Engineer: Which surface of the target does this binder cover? The target is an FeS cluster biogenesis domain-containing protein from Enterococcus, and the design is a 71-residue minibinder.

Target sequence: MKLSLTKEAQEKINGIRQAGDRIVLDFEDAIGPFVESGASCQLYPNFRVLFVPKEFPEAELVDYDDHLTTELGTVYVKSTSERYLDQETRLSVEPTYQRVQLVSDSGVLAANVPMKRIELKEGKTDAQISNRYGSSC

Starting binder: SKAEGRRAYRKFQRKMEKAHSYMKRELRRASRRLGDSAAGRRRRKQIKAWARKKRLYLMLKYIEKLRRLRA

Predicted complex (target, then binder):
Amino acid sequence: MKLSLTKEAQEKINGIRQAGDRIVLDFEDAIGPFVESGASCQLYPNFRVLFVPKEFPEAELVDYDDHLTTELGTVYVKSTSERYLDQETRLSVEPTYQRVQLVSDSGVLAANVPMKRIELKEGKTDAQISNRYGSSC
Amino acid sequence: SKAEGRRAYRKFQRKMEKAHSYMKRELRRASRRLGDSAAGRRRRKQIKAWARKKRLYLMLKYIEKLRRLRA
């Protein structure tokens, strides 16, 4: 698939991203090192953009097995999540609430795509510290 | 049309919210009945797995609907 970023989406990303961060388009399927536990799952959208510090080991990103070239460089993706997107998909910002969205010629694929920079404690995520539960919802 | 797309999105969101609310109720019921027992942990894991599969199914149906509306 092809992922493009509007100018407005690039501005949102650059407002949060720090130097050396990898950009991850995460699908919340309870797989991988960024799974959040329990009580907040009802508030999470199905897709997120994560900014992963360069110190986080590349070997821990194996679930993000597809790497897409975009206007801001490589975006890591789970290939299994691509079935919920179109061949040509765009990250954009809607004008009313300034929400980040995934859109295509078919319409709005994901209406609210939150962005979050991953925080590490001693090189590990919260999921890794709590011994990765596999599912938060 | 755009109007049809908006209606499809709202219907999809209502179904997602309903599935999530059902999961939450079933998790509370499992906790009340079984507590922190091994049976309780297994039941809560089953409920979460069911809810995840239901949400994935609803997402796929929504995307298929959008593709039909575009065609």
């Amino acid at each position: 698939m092809k992922l493009s970023l509007t100018k407005e989406a690039q501005e949102k990303i650059n407002g949060i991203r720090q130097a050396g961060d990898r950009i991850v388009l995460d699908f919340e399927d309870a797989i991988g090192p960024f799974v959040e536990s329990g009580a907040s799952c009802q508030l999470y959208p199905n897709f997120r953009v994560l900014f992963v510090p360069k110190e986080f080991p590349e070997a821990e990103l194996v679930d993000y097995d597809d790497h897409l070239t975009t206007e801001l460089g490589t975006v890591y993706v789970k290939s299994t999540s691509e079935r919920y997107l179109d061949q040509e998909t765009r990250l954009s910002v809607e004008p009313t609430y300034q929400r980040v969205q995934l859109v295509s010629d078919s319409g709005v694929l994901a209406a609210n795509v939150p962005m979050k920079r991953i925080e590490l404690k001693e090189g590990k995520t919260d999921a890794q510290i709590s011994n990765r539960y596999g599912s938060s919802c | 049309s755009k109007a049809e797309g908006r209606r499809a999105y709202r219907k999809f969101q209502r179904k997602m919210e309903k599935a999530h609310s059902y999961m939450k109720r079933e998790l509370r019921r499992a906790s009340r009945r079984l507590g922190d027992s091994a049976a309780g942990r297994r039941r809560r894991k089953q409920i979460k797995a069911w809810a995840r599969k239901k949400r994935l199914y609803l997402m796929l149906k929504y995307i298929e609907k959008l593709r039909r509306l575009r065609a």

Analyst: The binder's second helix lies across a hydrophobic patch formed by target Phe27, Phe47, Tyr84 and Leu109, bordered by loops and acidic residues. All structures and effects here come from computation, with none measured by experiment.

Engineer: Should I prioritize R55K when choosing which binders to make?

Analyst: There's no particular reason to, as predicted binding is about unchanged. Binder Arg55, on helix 2, only grazes target Cys41. Lysine hydrogen-bonds to the backbone of target Gln42 and Leu43 and rests against Leu43 and Pro45. The added contacts bring no clear gain, so the starting design remains the running best.

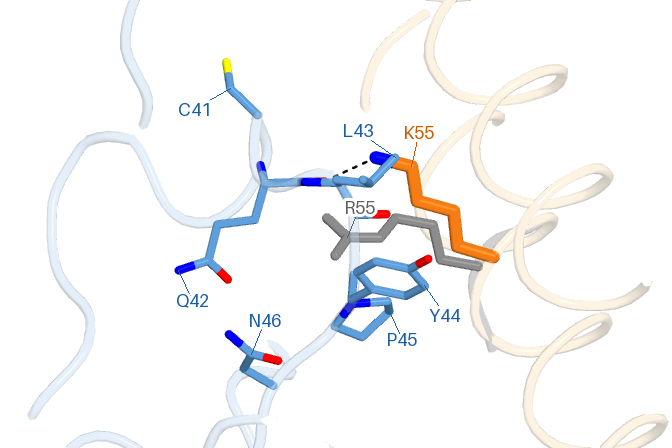
R55K beside target Cys41 through Asn46, with the old side chain gray, the new one orange and target residues blue. Dashes in these pictures mark polar contacts in a single prediction; some don't hold up in repeat predictions, and the text doesn't count them.

Engineer: Predict the consequence of R70Q for target engagement.

Analyst: Probably much weaker engagement. Binder Arg70, near the end of helix 2, lies against target Asp105 and Ser106 and forms a salt bridge with the aspartate. Neutral glutamine cannot keep that charge pairing, which may be why the variant has no reliable pose.

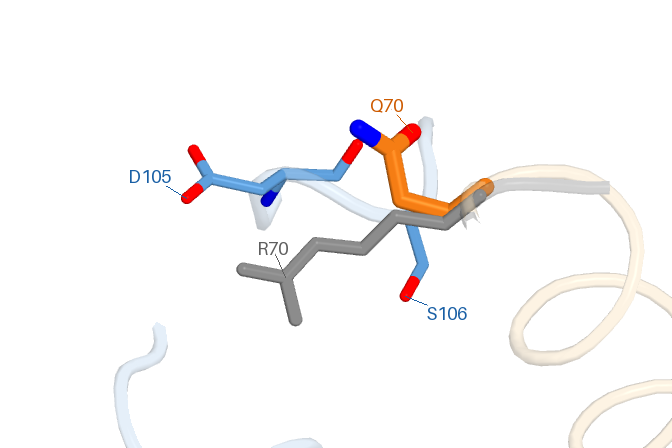
R70Q with target Asp105 and Ser106.

Engineer: How's binding affected by L60E?

Analyst: Negatively, in the prediction. Binder Leu60 on helix 2 lightly brushes target Arg83 and Tyr84. Glutamate might seem a good partner for that arginine, but the variant's placement is uncertain. Losing nonpolar surface beside the patch may matter more.

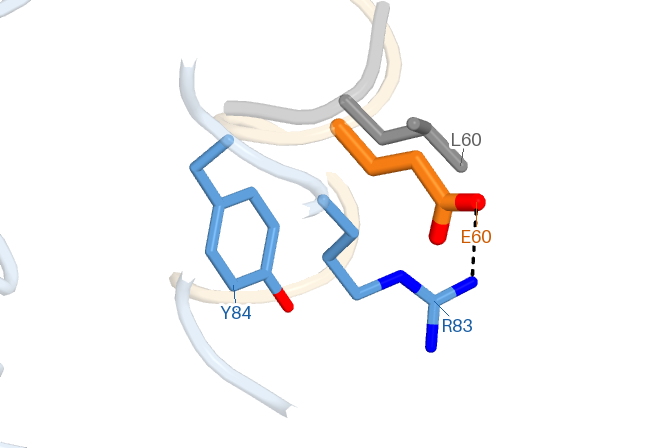
L60E with target Arg83 and Tyr84.

Engineer: Does M23I deserve priority?

Analyst: No, predicted binding falls sharply. Binder Met23 on helix 1 hardly reaches target Cys41, yet isoleucine leaves no convincing complex. So faint a contact doesn't explain the loss.

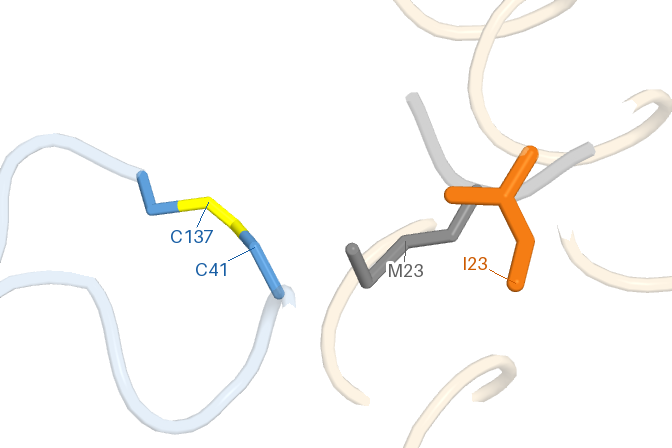
M23I with target Cys41 and Cys137.

Engineer: What do you predict for engagement with M23F+R52I+Y62F?

Analyst: Probably far weaker engagement. Besides replacing binder Met23, this changes two helix 2 residues: Arg52, which rests on target Asp29 and Ala30, and Tyr62, which hydrogen-bonds to the backbone of target Val108. Phenylalanine lacks tyrosine's hydroxyl, but with three mutations and no dependable pose, I can't apportion the blame.

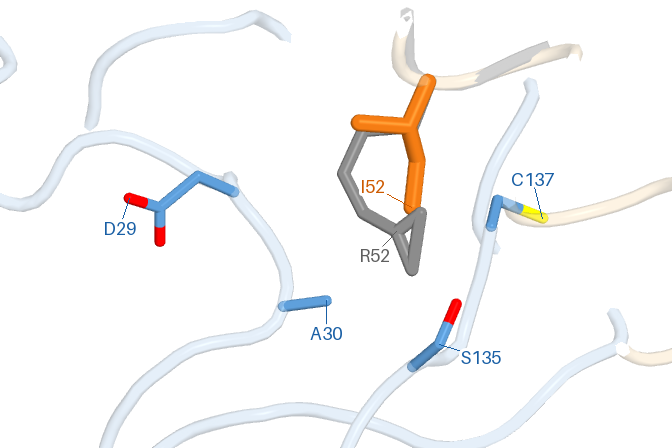
R52I with target Asp29, Ala30, Ser135 and Cys137, the variant laid onto the earlier design's pose.

Engineer: How does binding respond to L56H?

Analyst: It's predicted to weaken. Binder Leu56 on helix 2 sits against the rings of target Phe27 and Tyr84. With histidine, the binder can't be placed with confidence. A polar side chain plausibly suits this greasy spot less well.

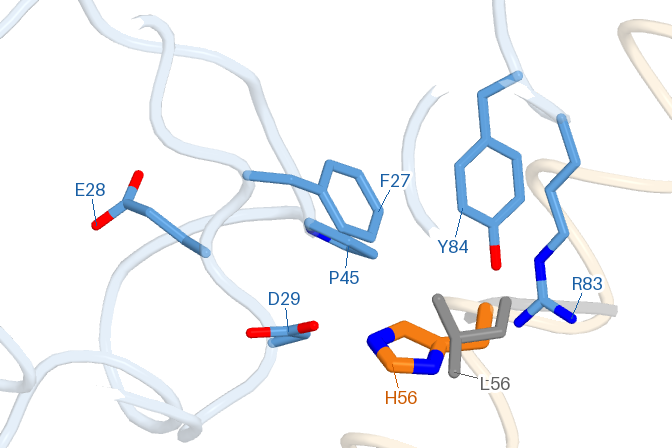
L56H with target residues including Phe27, Asp29 and Tyr84.

Engineer: Should I prioritize Y62Q?

Analyst: No, deprioritize it; computed binding drops steeply, and no clear pose emerges. Glutamine can donate a hydrogen bond, but it is shorter and more flexible than binder Tyr62, so it may fail to reach the backbone of target Val108.

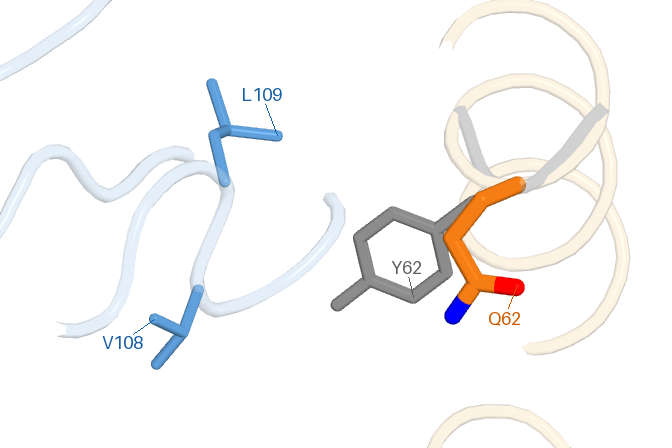
Y62Q with target Val108 and Leu109.

Engineer: What would L60V do to engagement?

Analyst: I expect it to weaken greatly. The light contact of binder Leu60 with target Arg83 and Tyr84 gives way to an uncertain pose. Valine is nonpolar too, so hydrophobicity alone seems insufficient. With glutamate also losing, leucine's shape may matter, and valine is a poorer helix former besides.

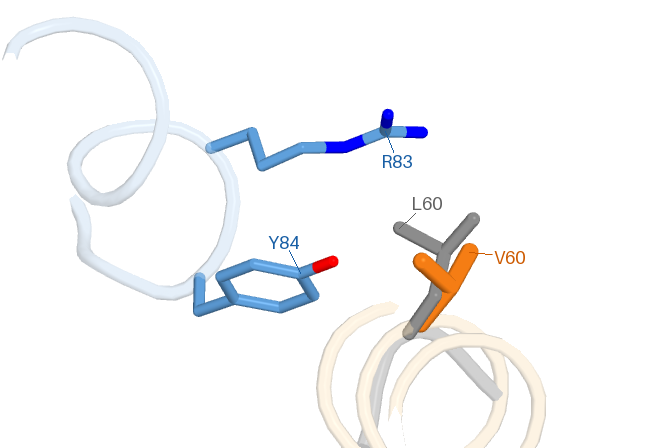
L60V with target Arg83 and Tyr84, the variant laid onto the earlier design's pose.

Engineer: How's binding affected by L66V?

Analyst: Very negatively, as modelled. Binder Leu66, late in helix 2, skims target Ser106, Val108 and Leu109, while the valine variant finds no trustworthy placement. Shorter reach or branching next to the helical backbone could be responsible.

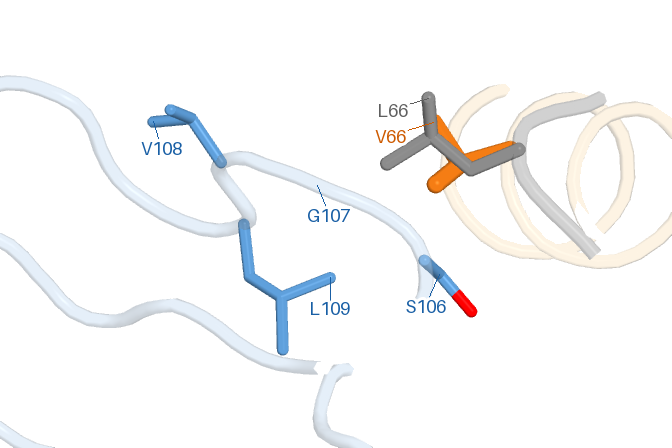
L66V with target Ser106 through Leu109.

Engineer: Should A49R+R55K+I63A be a priority?

Analyst: Yes, predicted binding rises, and this becomes the running best. All three sit on helix 2. Binder position 49 has no steady target contact as alanine or arginine. Lys55 again bonds to the backbone of target Gln42 and Leu43, and lies against Pro45. Binder Ala63 keeps isoleucine's contact with target Tyr84 but gives up Leu109.

Binder Leu66 now meets that leucine and gains a backbone hydrogen bond to target Ser106. In exchange, binder Arg67 loses its salt bridge to target Asp86, and binder Arg70 its packing against target Asp105 and Ser106. R55K alone is neutral, so the gain seems to need at least one of the other mutations.

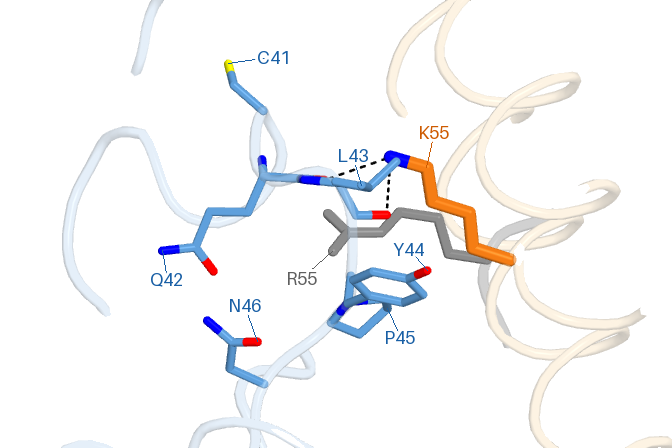
R55K within the combined variant, beside target Cys41 through Asn46.

Engineer: With those three carried forward, predict the consequence of L56D.

Analyst: Probably much weaker engagement. Binder Leu56 now nestles against target Phe27, Pro45 and Tyr84, and aspartate yields no credible pose. Burying a charge among those rings is likely costly, which fits the loss with polar histidine.

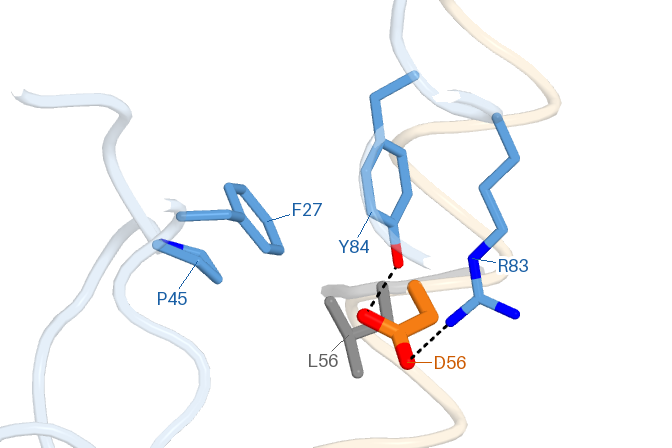
L56D with target Phe27, Pro45, Arg83 and Tyr84.

Engineer: How does binding fare with Y9F+A51F+L56H?

Analyst: It's predicted to decline. On helix 1, binder Phe9 settles against target Val108, which tyrosine only grazes. On helix 2, Phe51 reaches target Cys41, where alanine has no steady contact. Binder His56 keeps target Phe27 and Tyr84 but trades Pro45 for Asp29. Meanwhile, binder Phe12 and Met16 lose target Tyr44, and binder Glu17 loses target Leu43. L56H is a suspect given its earlier result, though it isn't isolated here.

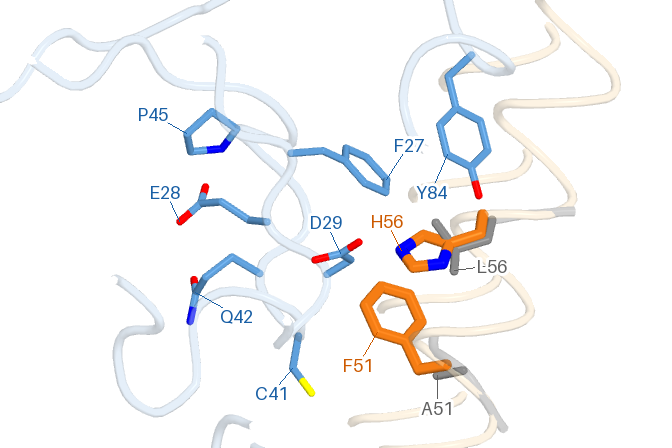
L56H and A51F with target residues including Phe27, Asp29, Cys41 and Tyr84.

Engineer: Would you prioritize F12D+K55M+M59E?

Analyst: No, modelled binding falls a long way, and the pose is unresolved. In the running best, binder Phe12 leans on target Tyr44, and binder Met59 on helix 2 covers target Phe27, Pro45 and Tyr84. Both become acids, while methionine at binder position 55 cannot make lysine's hydrogen bonds to the target loop. Any of these could hurt.

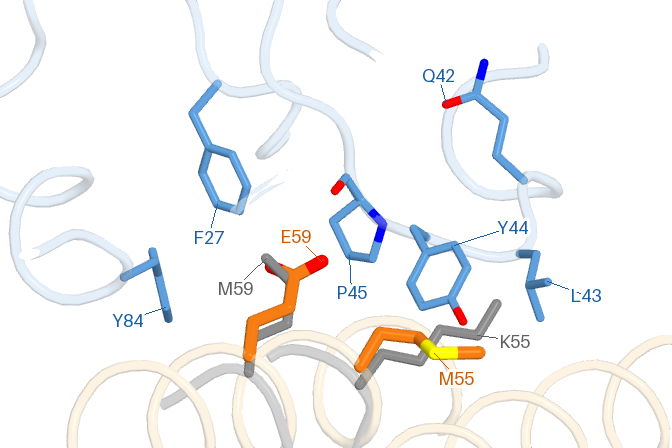
K55M and M59E with target Phe27, Gln42 through Pro45 and Tyr84, the variant laid onto the earlier design's pose.

Engineer: What's your prediction for engagement with A63L?

Analyst: Probably weaker. Leucine touches target Tyr84 as alanine does. Binder Arg67 regains its salt bridge with target Asp86 but loses a hydrogen bond to the backbone of target Arg83. Binder Leu66 also loses its bond to target Ser106 and its contact with Leu109. A small residue at 63 may let this end of the helix seat better than leucine or isoleucine allows.

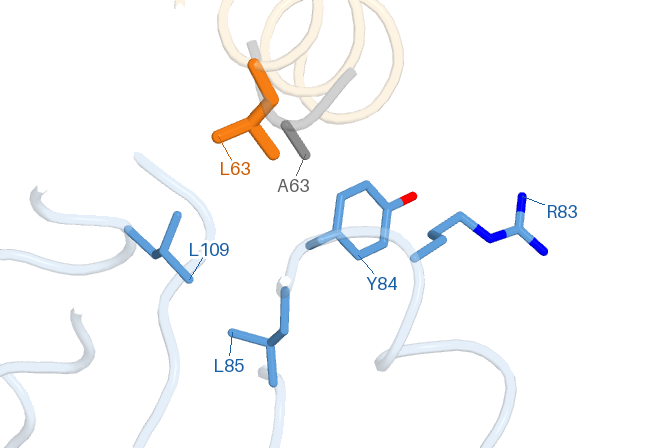
A63L with target Arg83, Tyr84, Leu85 and Leu109.

Engineer: How's binding affected by Y9K+M59L+L60Y?

Analyst: Negatively, by prediction. Binder Lys9 makes no lasting contact, where tyrosine brushes target Val108 and Ala111. Binder Leu59 holds target Phe27 and Tyr84 but misses Pro45, and binder Tyr60 keeps target Arg83 but drops Tyr84. Binder Arg52 and Arg70 gain contacts, while Tyr62 and Leu66 lose their hydrogen bonds to the target. Thinner central packing may be the cause, but the mutations' effects can't be separated.

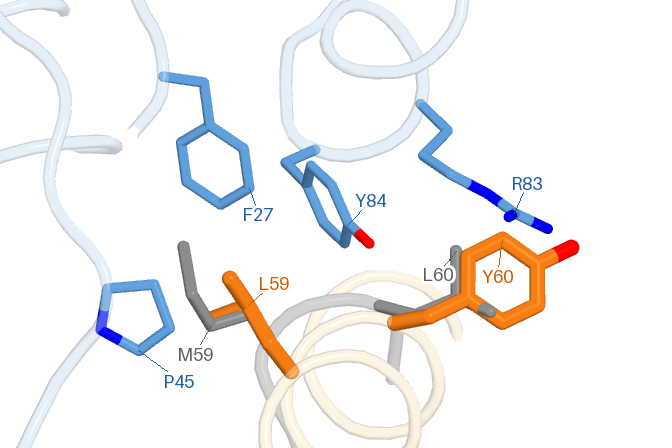
M59L and L60Y with target Phe27, Pro45, Arg83 and Tyr84.

Engineer: Is S21G one to prioritize?

Analyst: Yes, computed binding improves, making this the running best. Binder position 21 lies on helix 1, and neither serine nor glycine steadily touches the target. The contacts don't explain the gain, and glycine usually destabilizes helices, so I wouldn't generalize from it.

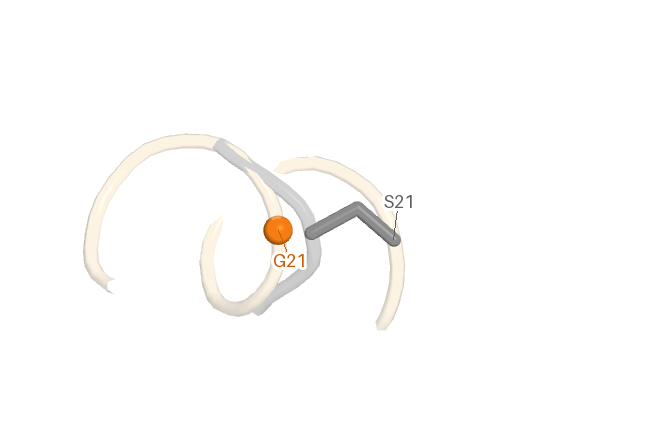
S21G, with no target residue close enough to be drawn.

Engineer: Keeping Gly21, predict the consequence of R70Q.

Analyst: Probably weaker engagement. Binder Arg70 now forms a salt bridge with target Asp86 and a backbone hydrogen bond to Ser106. Glutamine instead lies against target Asn131, with the binder in a different pose. Both R70Q variants remove a pairing with an aspartate, suggesting that the charge helps position the helix.

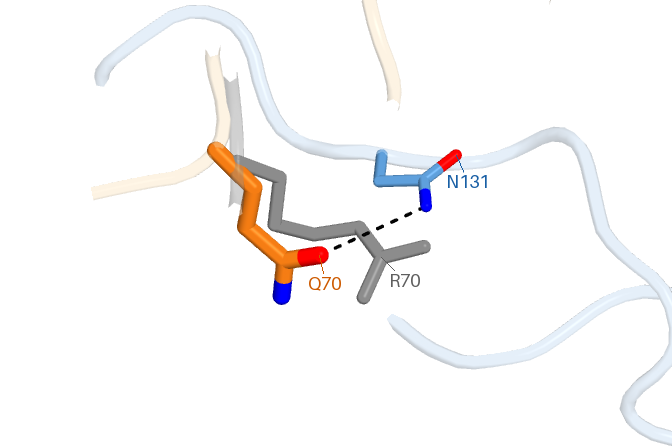
R70Q with target Asn131, the old binder laid onto the new pose.

Engineer: How does L56D affect binding in this background?

Analyst: Very negatively again, according to the prediction. Leucine's packing against target Phe27, Pro45 and Tyr84 gives way to no well-defined complex. The patch still appears intolerant of a buried carboxylate.

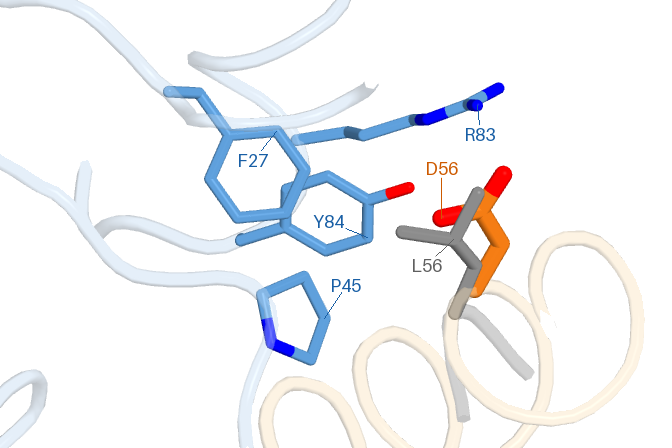
L56D beside target Phe27, Pro45, Arg83 and Tyr84.

Engineer: Should I prioritize M16N?

Analyst: Yes, predicted binding rises, and it becomes the running best. Binder Met16 on helix 1 rests against target Tyr44. Asparagine keeps that contact and adds a hydrogen bond to the backbone of target Leu43, so a short amide seems well suited to this loop. Binder Glu17 also gains a hydrogen bond to target Tyr44, binder Arg52 gains one to the backbone of target Glu28, and binder Met59 reaches target Phe47.

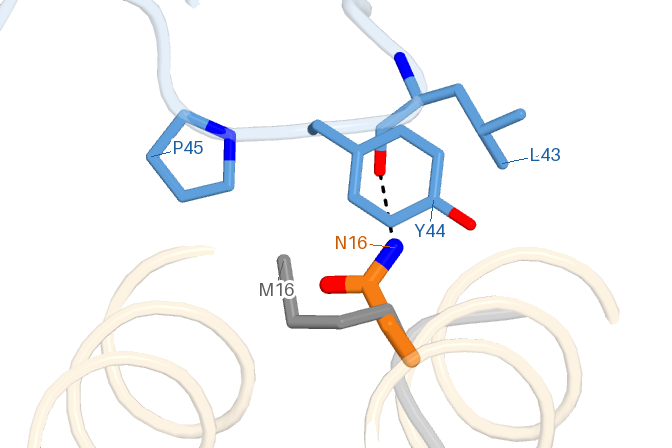
M16N with target Leu43, Tyr44 and Pro45.

Engineer: Which design is best overall?

Analyst: The one carrying M16N+S21G+A49R+R55K+I63A. Its predicted binding is far better than the starting design's, and its interface is modelled with confidence.

Final binder: SKAEGRRAYRKFQRKNEKAHGYMKRELRRASRRLGDSAAGRRRRKQIKRWARKKKLYLMLKYAEKLRRLRA

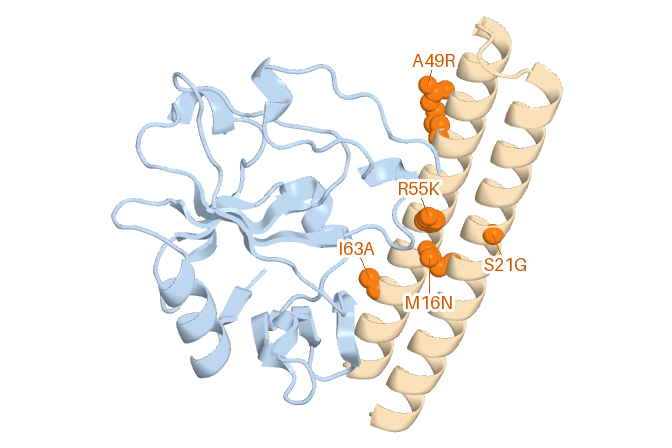
The whole final complex, with the target pale blue, the binder pale orange and side chains that differ from the start as orange spheres.

Engineer: What does this target want from a binder?

Analyst: The predictions favor a nonpolar center on helix 2. Binder Leu56 and Met59 cover target Phe27, Pro45 and Tyr84, with binder Leu60 and a small Ala63 alongside, and binder Leu66 against target Leu109.

Around that center, they favor hydrogen bonds to the target's backbone, from binder Asn16, Arg52, Lys55, Tyr62 and Arg67, plus a positive Arg70 near target Asp86. On helix 1, binder Phe12, Asn16, Glu17 and His20 hold the target loop at Leu43 and Tyr44.

They disfavor polar or acidic residues at binder position 56, glutamate at 60, valine at 60 or 66, isoleucine at 23, leucine at 63, and glutamine at 62 or 70. Even lightly touching positions deserve care, since conservative swaps there can bring large predicted losses.